# A nanobody against a Cytophagales heme biosynthesis enzyme

The target was an enzyme of heme biosynthesis from Cytophagales, possibly a single domain of it. The site lay on helices and a connecting loop near its N-terminus, where aromatic side chains sat among charged and polar ones.

Target sequence: MNPDRVKQLEKFLQEDPNDSFSIYALALEYLPSNKLKSEELFNNLLKNHPDYIGTYYHAAALQSELGNIEKAETIYTNGISKAKELNEAHALRELQSAYTNFQFEND

Starting nanobody: QVKLEESGGGLVQAGGSLRLSCAASGSTSSLFFTGWFRQAPGKEREFVADIKFEDNKTYYADSVKGRFTIYRDNYKNTVYLQMNSLKPEDTAVYYCNALDKKSLETYWGQGTQVTVSS

Computed backbone of the complex, before any changes:
Amino acid sequence: MNPDRVKQLEKFLQEDPNDSFSIYALALEYLPSNKLKSEELFNNLLKNHPDYIGTYYHAAALQSELGNIEKAETIYTNGISKAKELNEAHALRELQSAYTNFQFEND
Amino acid sequence: QVKLEESGGGLVQAGGSLRLSCAASGSTSSLFFTGWFRQAPGKEREFVADIKFEDNKTYYADSVKGRFTIYRDNYKNTVYLQMNSLKPEDTAVYYCNALDKKSLETYWGQGTQVTVSS
């Protein structure tokens, strides 16, 4: 975790709570050290910024790590659908690969 | 790859003014913000000001509001910190930083010394 970057991102979010990049970047900063905070930020992105395609990979992986398998599957499948809708070829490929691995691990 | 170079520091009497510059070079097209921190001897590094590039919104620490102004010059790829009504407690090394939205990497300058004498 980079504490100076967290301070700057939290300052931005205090002034502009709807900035999707700041929410996303902050969720990634908390991911290794505060999984509850990371989950809250990813849930915000999924609810309020569903077209922010970078969210789905990380949010689904986190839910799988936390043991929330049904939620993780929903996020993966929604992300794949959204990536197709938005023509996000790189995100689609990454999500499909991650979803395949997820299915294998939970079979 | 982004390189940041600070300039404009120096010695000034209390009540005076200085303008710091942070010139960015390299792959700068996806920078999200540029900001300033400062560190006085024996103290933790503290936030001073930011500017977000998408909409030019600016953010300030309470200790500098009304005295400092951050702004940018798109033609020169440079962000400025205008520091007015300087106080001895503003004495510090001032560092600029930037966050690249694409790589998520943070870049720092080398620092420039500001000394405010009474």

Residues are numbered sequentially along each chain, not by an antibody scheme. All structures and binding changes here were predicted by a computational model rather than observed. Each round changed the running best, initially the starting nanobody, and was compared with it.

## The aromatic patch and the helix beside it

Round 1 combined F33L, Y59I and K101L, and predicted affinity fell. Binder Phe33 had packed against target Gln8 and Phe12, Tyr59 against Lys11, Phe12 and Glu15, and Lys101 against Phe21. The changes removed two rings and a charge, but the variant could not be placed reliably, so its contacts were unknown.

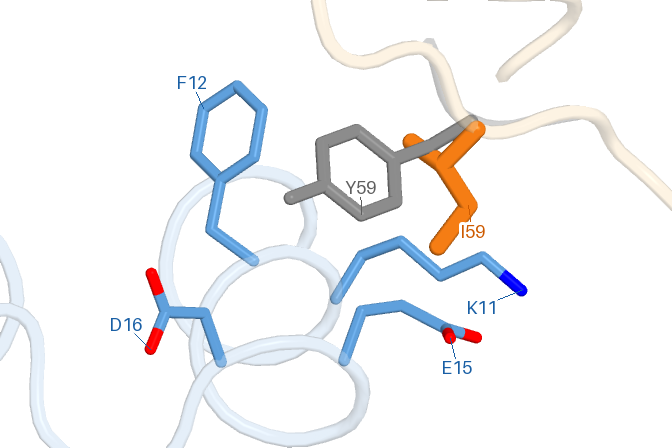
Y59I laid onto the earlier pose near target Lys11, Phe12 and Glu15, with the old side chain gray, the new one orange and target residues blue. The close-ups each come from a single predicted structure, whose polar contacts are dashed; a bond that most other predictions lack is treated as absent in the text.

Round 2 tried L99I alone, with a negative predicted effect. Leu99, in the binder's CDR3, had rested against target Arg5 and Phe21. Isoleucine is the same size but branches nearer the backbone, which may have mattered in these surroundings. No dependable pose emerged to show how.

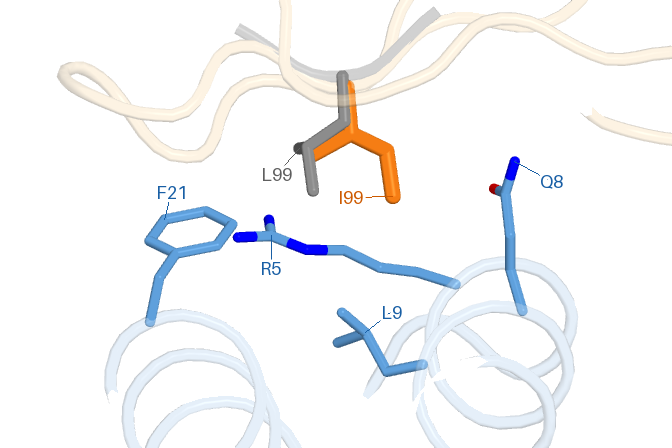
L99I near target Arg5, Gln8, Leu9 and Phe21.

In round 3, N97F, L99Y and K101V gave a variant predicted to bind more weakly. Binder Asn97 had hydrogen-bonded to target Gln8, which phenylalanine cannot do, while Leu99 and Lys101 had both met target Phe21. The new arrangement was uncertain, and no change could be singled out.

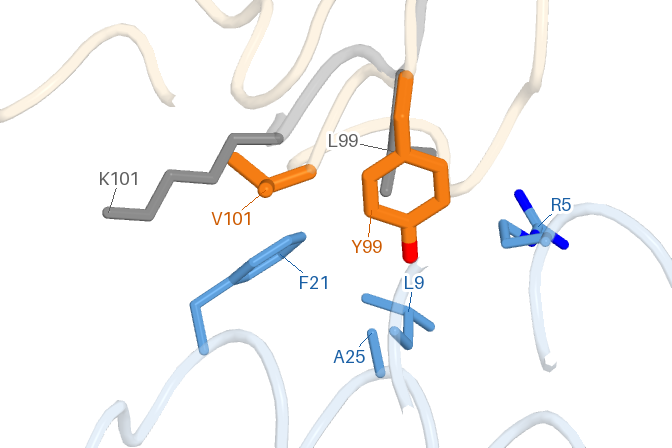
L99Y and K101V laid onto the earlier pose near target Arg5, Leu9 and Phe21.

Round 4 introduced F33Y, G35Y and T106W, and predicted affinity dropped. Binder Phe33 had lain against target Gln8 and Phe12, Gly35 had grazed Gln8, and Thr106 had hydrogen-bonded to Arg5. All three positions grew, so crowding was plausible, though the model settled on no pose.

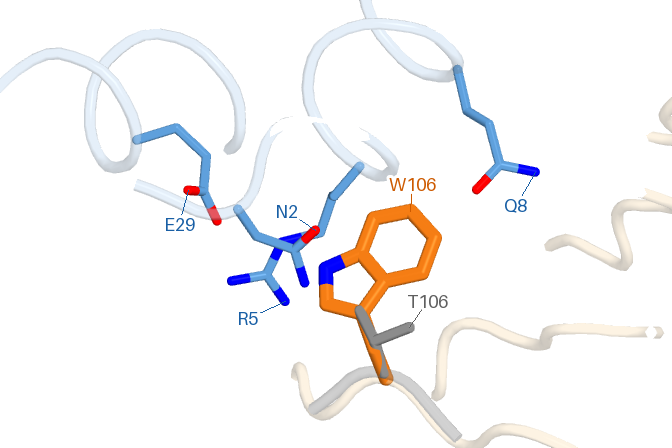
T106W laid onto the earlier pose near target Asn2, Arg5 and Gln8.

With T106V alone in round 5, the nanobody was less likely to bind, by the model. Valine keeps threonine's shape but replaces its hydroxyl with a methyl. Although the variant's placement was unclear, this close comparison suggested that the hydrogen bond to target Arg5 mattered.

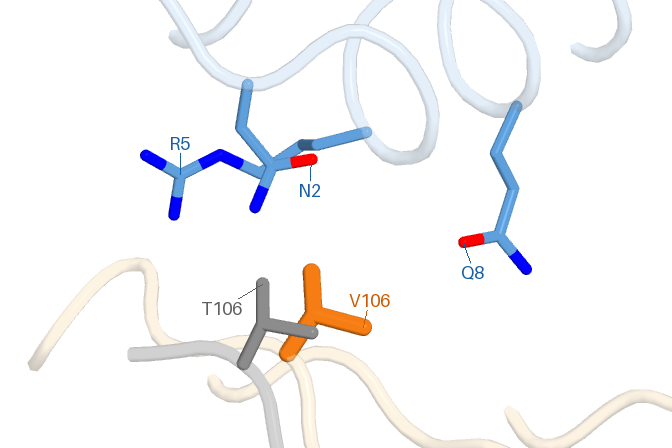
T106V near target Asn2, Arg5 and Gln8.

Round 6 made F32G, N97S and L99F, and the predicted effect was negative. Glycine removed the binder ring that had packed on target Phe12 and Phe21. Serine shortened the side chain reaching target Gln8, and phenylalanine added bulk beside Arg5 and Phe21. Any of these could have contributed, and no reliable complex was obtained.

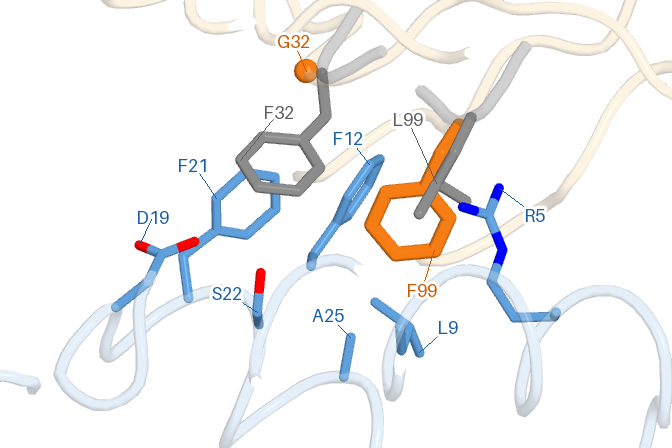
L99F and F32G near target Arg5, Phe12, Asp19 and Phe21.

For N97Y, L104F and T106D in round 7, predicted affinity fell. Binder Asn97 had bonded to target Gln8 and Thr106 to Arg5, while Leu104 had held Arg5 through a backbone hydrogen bond and packed on Phe21. Aspartate might in principle pair with Arg5, but the pose was too uncertain to tell.

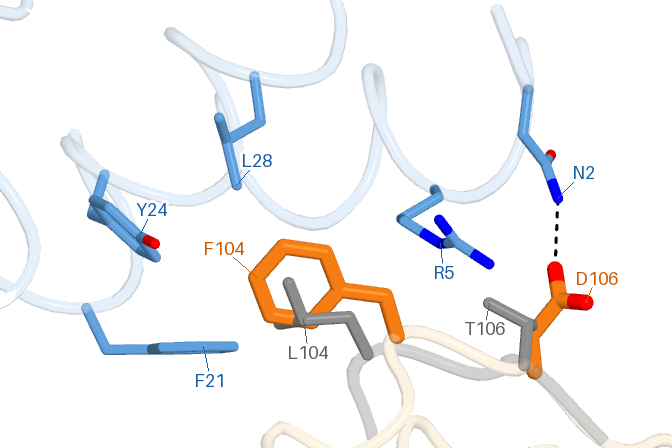
L104F and T106D near target Arg5, Phe21 and Tyr24.

The round 8 variant, with F32I, F33M and D50Q, was predicted to bind more weakly. All three original binder residues had touched target Phe12. Replacing both CDR1 rings with flexible or branched side chains may have spoiled the aromatic packing, but new contacts could not be assigned.

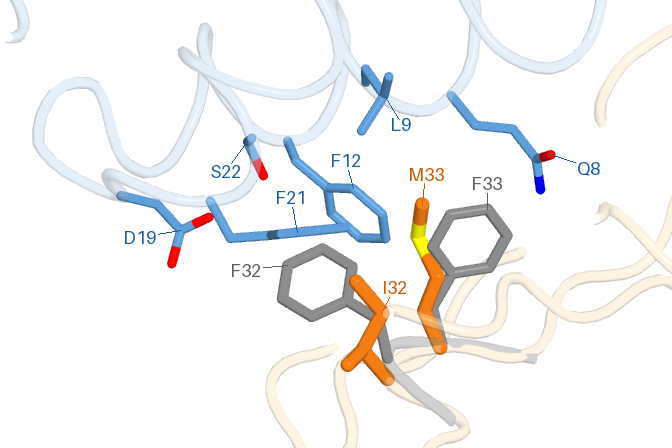
F32I and F33M laid onto the earlier pose near target Gln8, Phe12 and Phe21.

## The acidic loop and the polar contacts

Round 9 combined T28I, K57R and K101R, with a negative predicted effect. Binder Thr28 had made no lasting contact, Lys57 had formed a salt bridge with target Asp16, and Lys101 had packed on Phe21. Arginine preserved both charges with a broader tip. No trustworthy pose resulted, leaving the loss unexplained.

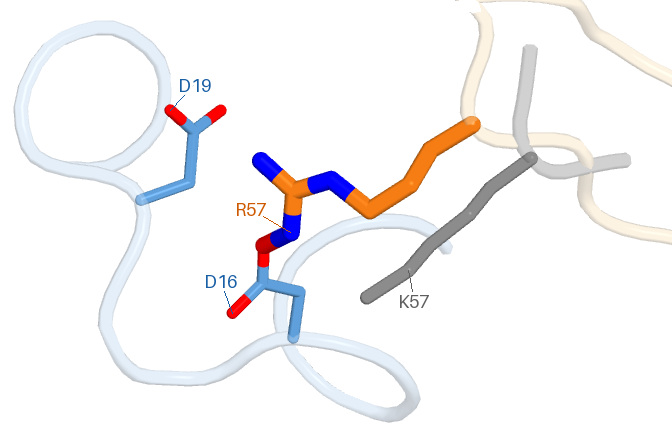
K57R near target Asp16 and Asp19.

Round 10 tested N97Y by itself, and predicted affinity fell. The small amide of binder Asn97 had hydrogen-bonded to target Gln8. Tyrosine's hydroxyl sits much farther out, on a bulky ring, and probably could not reproduce that geometry. The model did not place this variant with confidence.

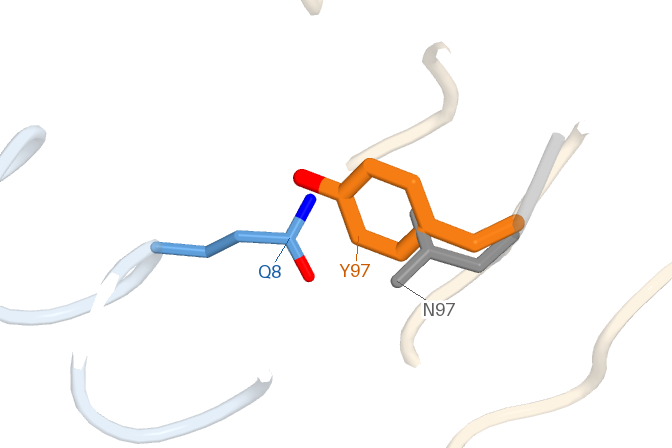
N97Y laid onto the earlier pose near target Gln8.

G35N, L104I and T106Y, in round 11, made binding less likely, by the model. They added a side chain beside target Gln8, reshaped the binder leucine lying on Phe21, and replaced the threonine bonded to Arg5. Losing that threonine fitted round 5, but the pose was unresolved and the causes inseparable.

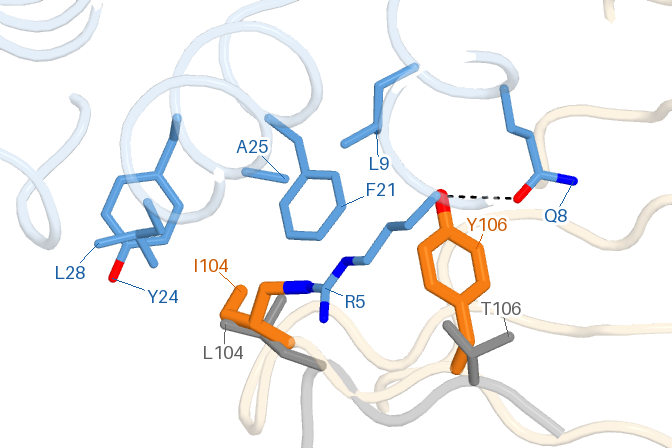
L104I and T106Y near target Arg5, Phe21 and Tyr24.

Round 12 brought together F32Y, Y59V and L99I, and predicted affinity rose sharply. Binder Tyr32 kept the packing on target Phe21, no longer touched Phe12, and now packed against and hydrogen-bonded to Asp19. Its hydroxyl plausibly suited this spot, where an aromatic patch meets an acidic loop. Val59 retained the tyrosine's contacts with target Lys11, Phe12 and Glu15, and Ile99 added Gln8 to Arg5 and Phe21.

Other binder residues adjusted. Phe33 traded target Gln8 for Phe21, Lys57 gained packing on Phe12 as Asp50 lost it, and Arg45 gained a backbone hydrogen bond with Lys7. Binder Glu54 no longer sat near the like-charged target Asp19. Since L99I alone had been unfavorable, the gain evidently depended on one or both of its companions. All three changes entered the running best.

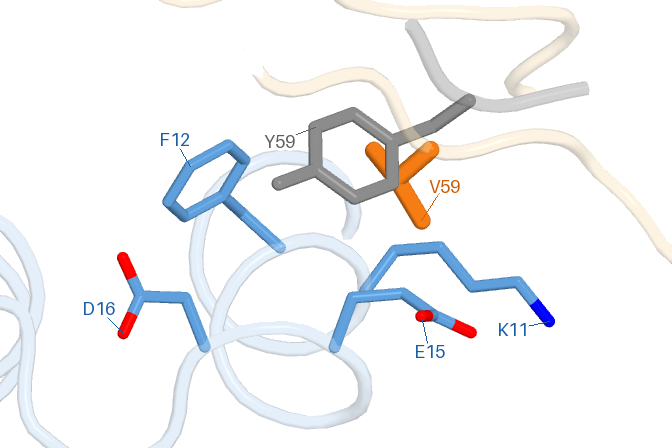
Y59V near target Lys11, Phe12, Glu15 and Asp16.

Round 13 made D55N, N56D and S103T, and the predicted effect was positive. Binder Asp55 had been close to target Asp16, so neutral asparagine may have relieved repulsion, although it was not tested alone. None of the new residues contacted the target consistently. Binder Lys57 exchanged its salt bridge with target Asp16 for a hydrogen bond to the Glu15 backbone. All three changes were carried forward.

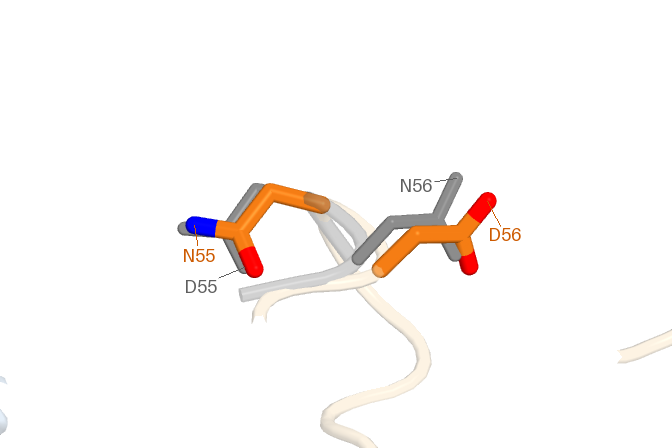
D55N and N56D, with no target residue close enough to be drawn.

## The helix face and the surrounding binder loops

In round 14, V59R, L104Y and T106Y gave a variant predicted to bind far more weakly. Arginine put a positive charge where binder Val59 had packed on target Lys11, Phe12 and Glu15. The tyrosines replaced Leu104, which lay on target Phe21 and Tyr24, and Thr106, the partner of Arg5. Excess bulk was a possible cause, but no credible pose was found.

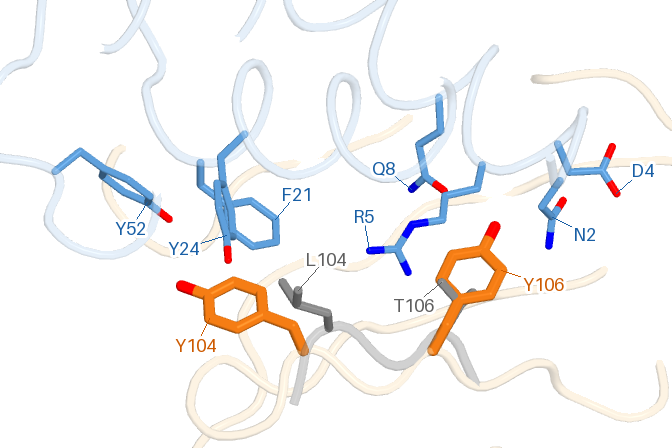
L104Y and T106Y laid onto the earlier pose near target Arg5, Phe21 and Tyr24.

Round 15 tried F33A, D50E and N97E, and predicted affinity fell steeply. Alanine removed the binder ring then resting on target Leu9, Phe12 and Phe21. Binder Asp50 and Asn97 had both hydrogen-bonded to target Gln8, and two longer acids there might have repelled each other. The variant's position remained undetermined.

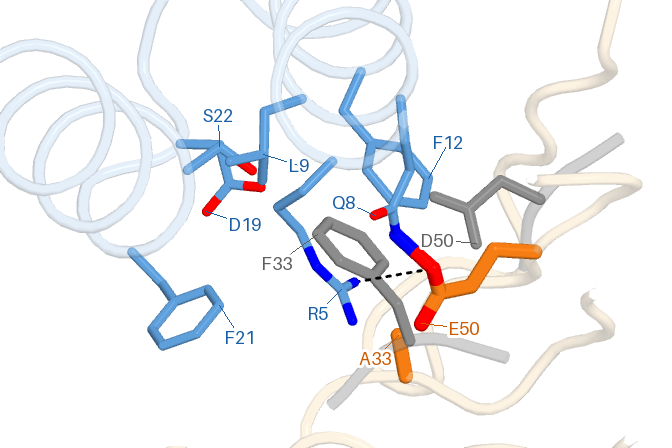
F33A and D50E near target Gln8, Leu9, Phe12 and Phe21.

Round 16 made the single change F53L, and the nanobody was predicted to bind more tightly. Neither residue at this CDR2 position touched the target steadily, so contacts did not explain the gain. Leu53 joined the running best.

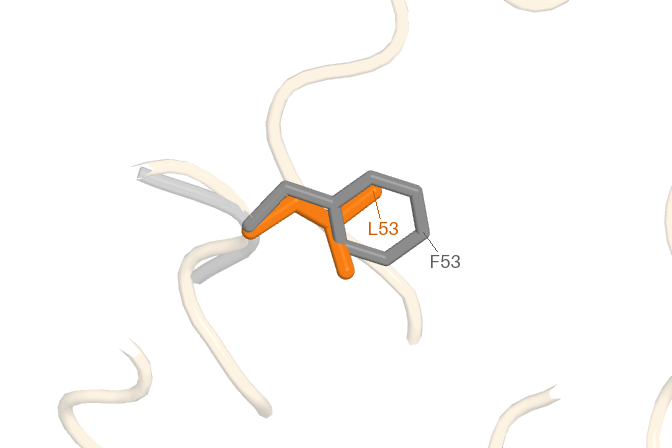
F53L, with no target residue close enough to be drawn.

Round 17 combined G35A, I99V and D100E, with a strongly negative predicted effect. Alanine added a methyl near target Gln8, valine trimmed the binder side chain packed on Gln8 and Phe21, and glutamate lengthened one that had only brushed Phe21. No clear pose showed which mattered.

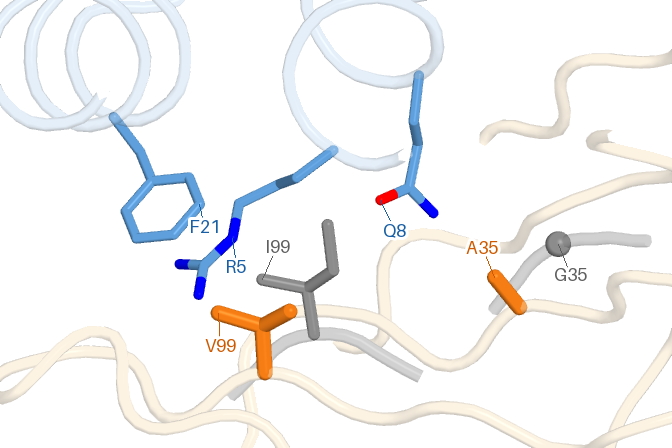
I99V and G35A near target Arg5, Gln8 and Phe21.

With D100L alone in round 18, the nanobody was much less likely to bind, by the model. Binder Asp100 had scarcely reached target Phe21, and the variant could not be positioned reliably, so contacts offered little explanation. The aspartate may have supported the shape of CDR3, which would also fit round 17.

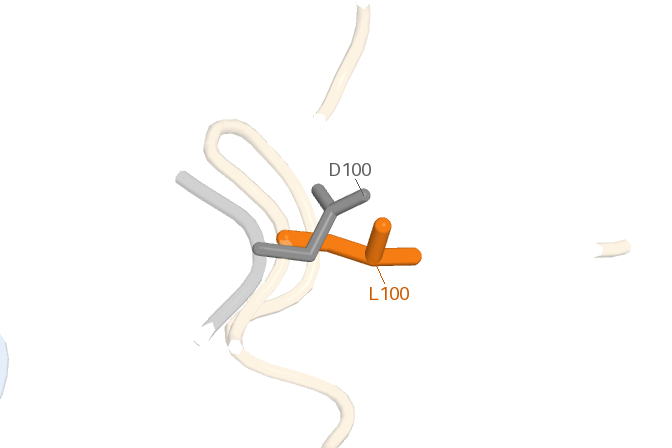
D100L, with no target residue close enough to be drawn.

## What the target wants from a binder

The best design came from round 16 and carried F32Y, F53L, D55N, N56D, Y59V, L99I and S103T. It had a confidently modelled interface and was predicted to bind far more tightly than the starting nanobody.

Final nanobody: QVKLEESGGGLVQAGGSLRLSCAASGSTSSLYFTGWFRQAPGKEREFVADIKLENDKTVYADSVKGRFTIYRDNYKNTVYLQMNSLKPEDTAVYYCNAIDKKTLETYWGQGTQVTVSS

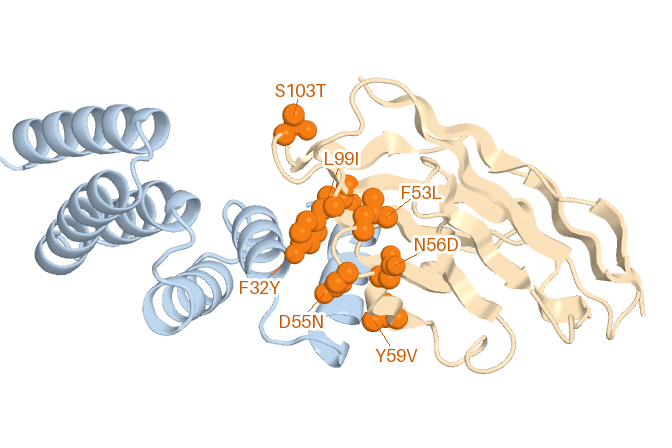
The whole final complex, with the target pale blue, the binder pale orange and side chains that differ from the start as orange spheres.

The predictions favored nonpolar cover for target Phe12 and Phe21. Binder Phe33 spanned both, Val59 met Phe12, and Tyr32, Ile99, Leu104 and the chain of Lys101 surrounded Phe21. Tyr32, Val59 and Ile99 were supported only as a set.

At the target's acidic loop, the model favored hydrogen-bond donors and positive charge. Binder Tyr32 and Lys52 engaged Asp19, Lys57 again bridged to Asp16 in the final design, and position 55 was neutral.

Along the helix, the predictions favored compact polar partners: binder Asp50 and Asn97 for target Gln8, and Thr106 for Arg5. Framework Arg45 and Asp62 paired with target Asp4 and Lys11, while Phe37, Phe47 and Trp108 packed against the same helix.

Single changes argued against tyrosine at binder position 97, valine at 106 and leucine at 100. Grouped changes suggested, less firmly, avoiding the loss of rings at 32 and 33, any side chain at 35, and large aromatics at 99, 104 and 106.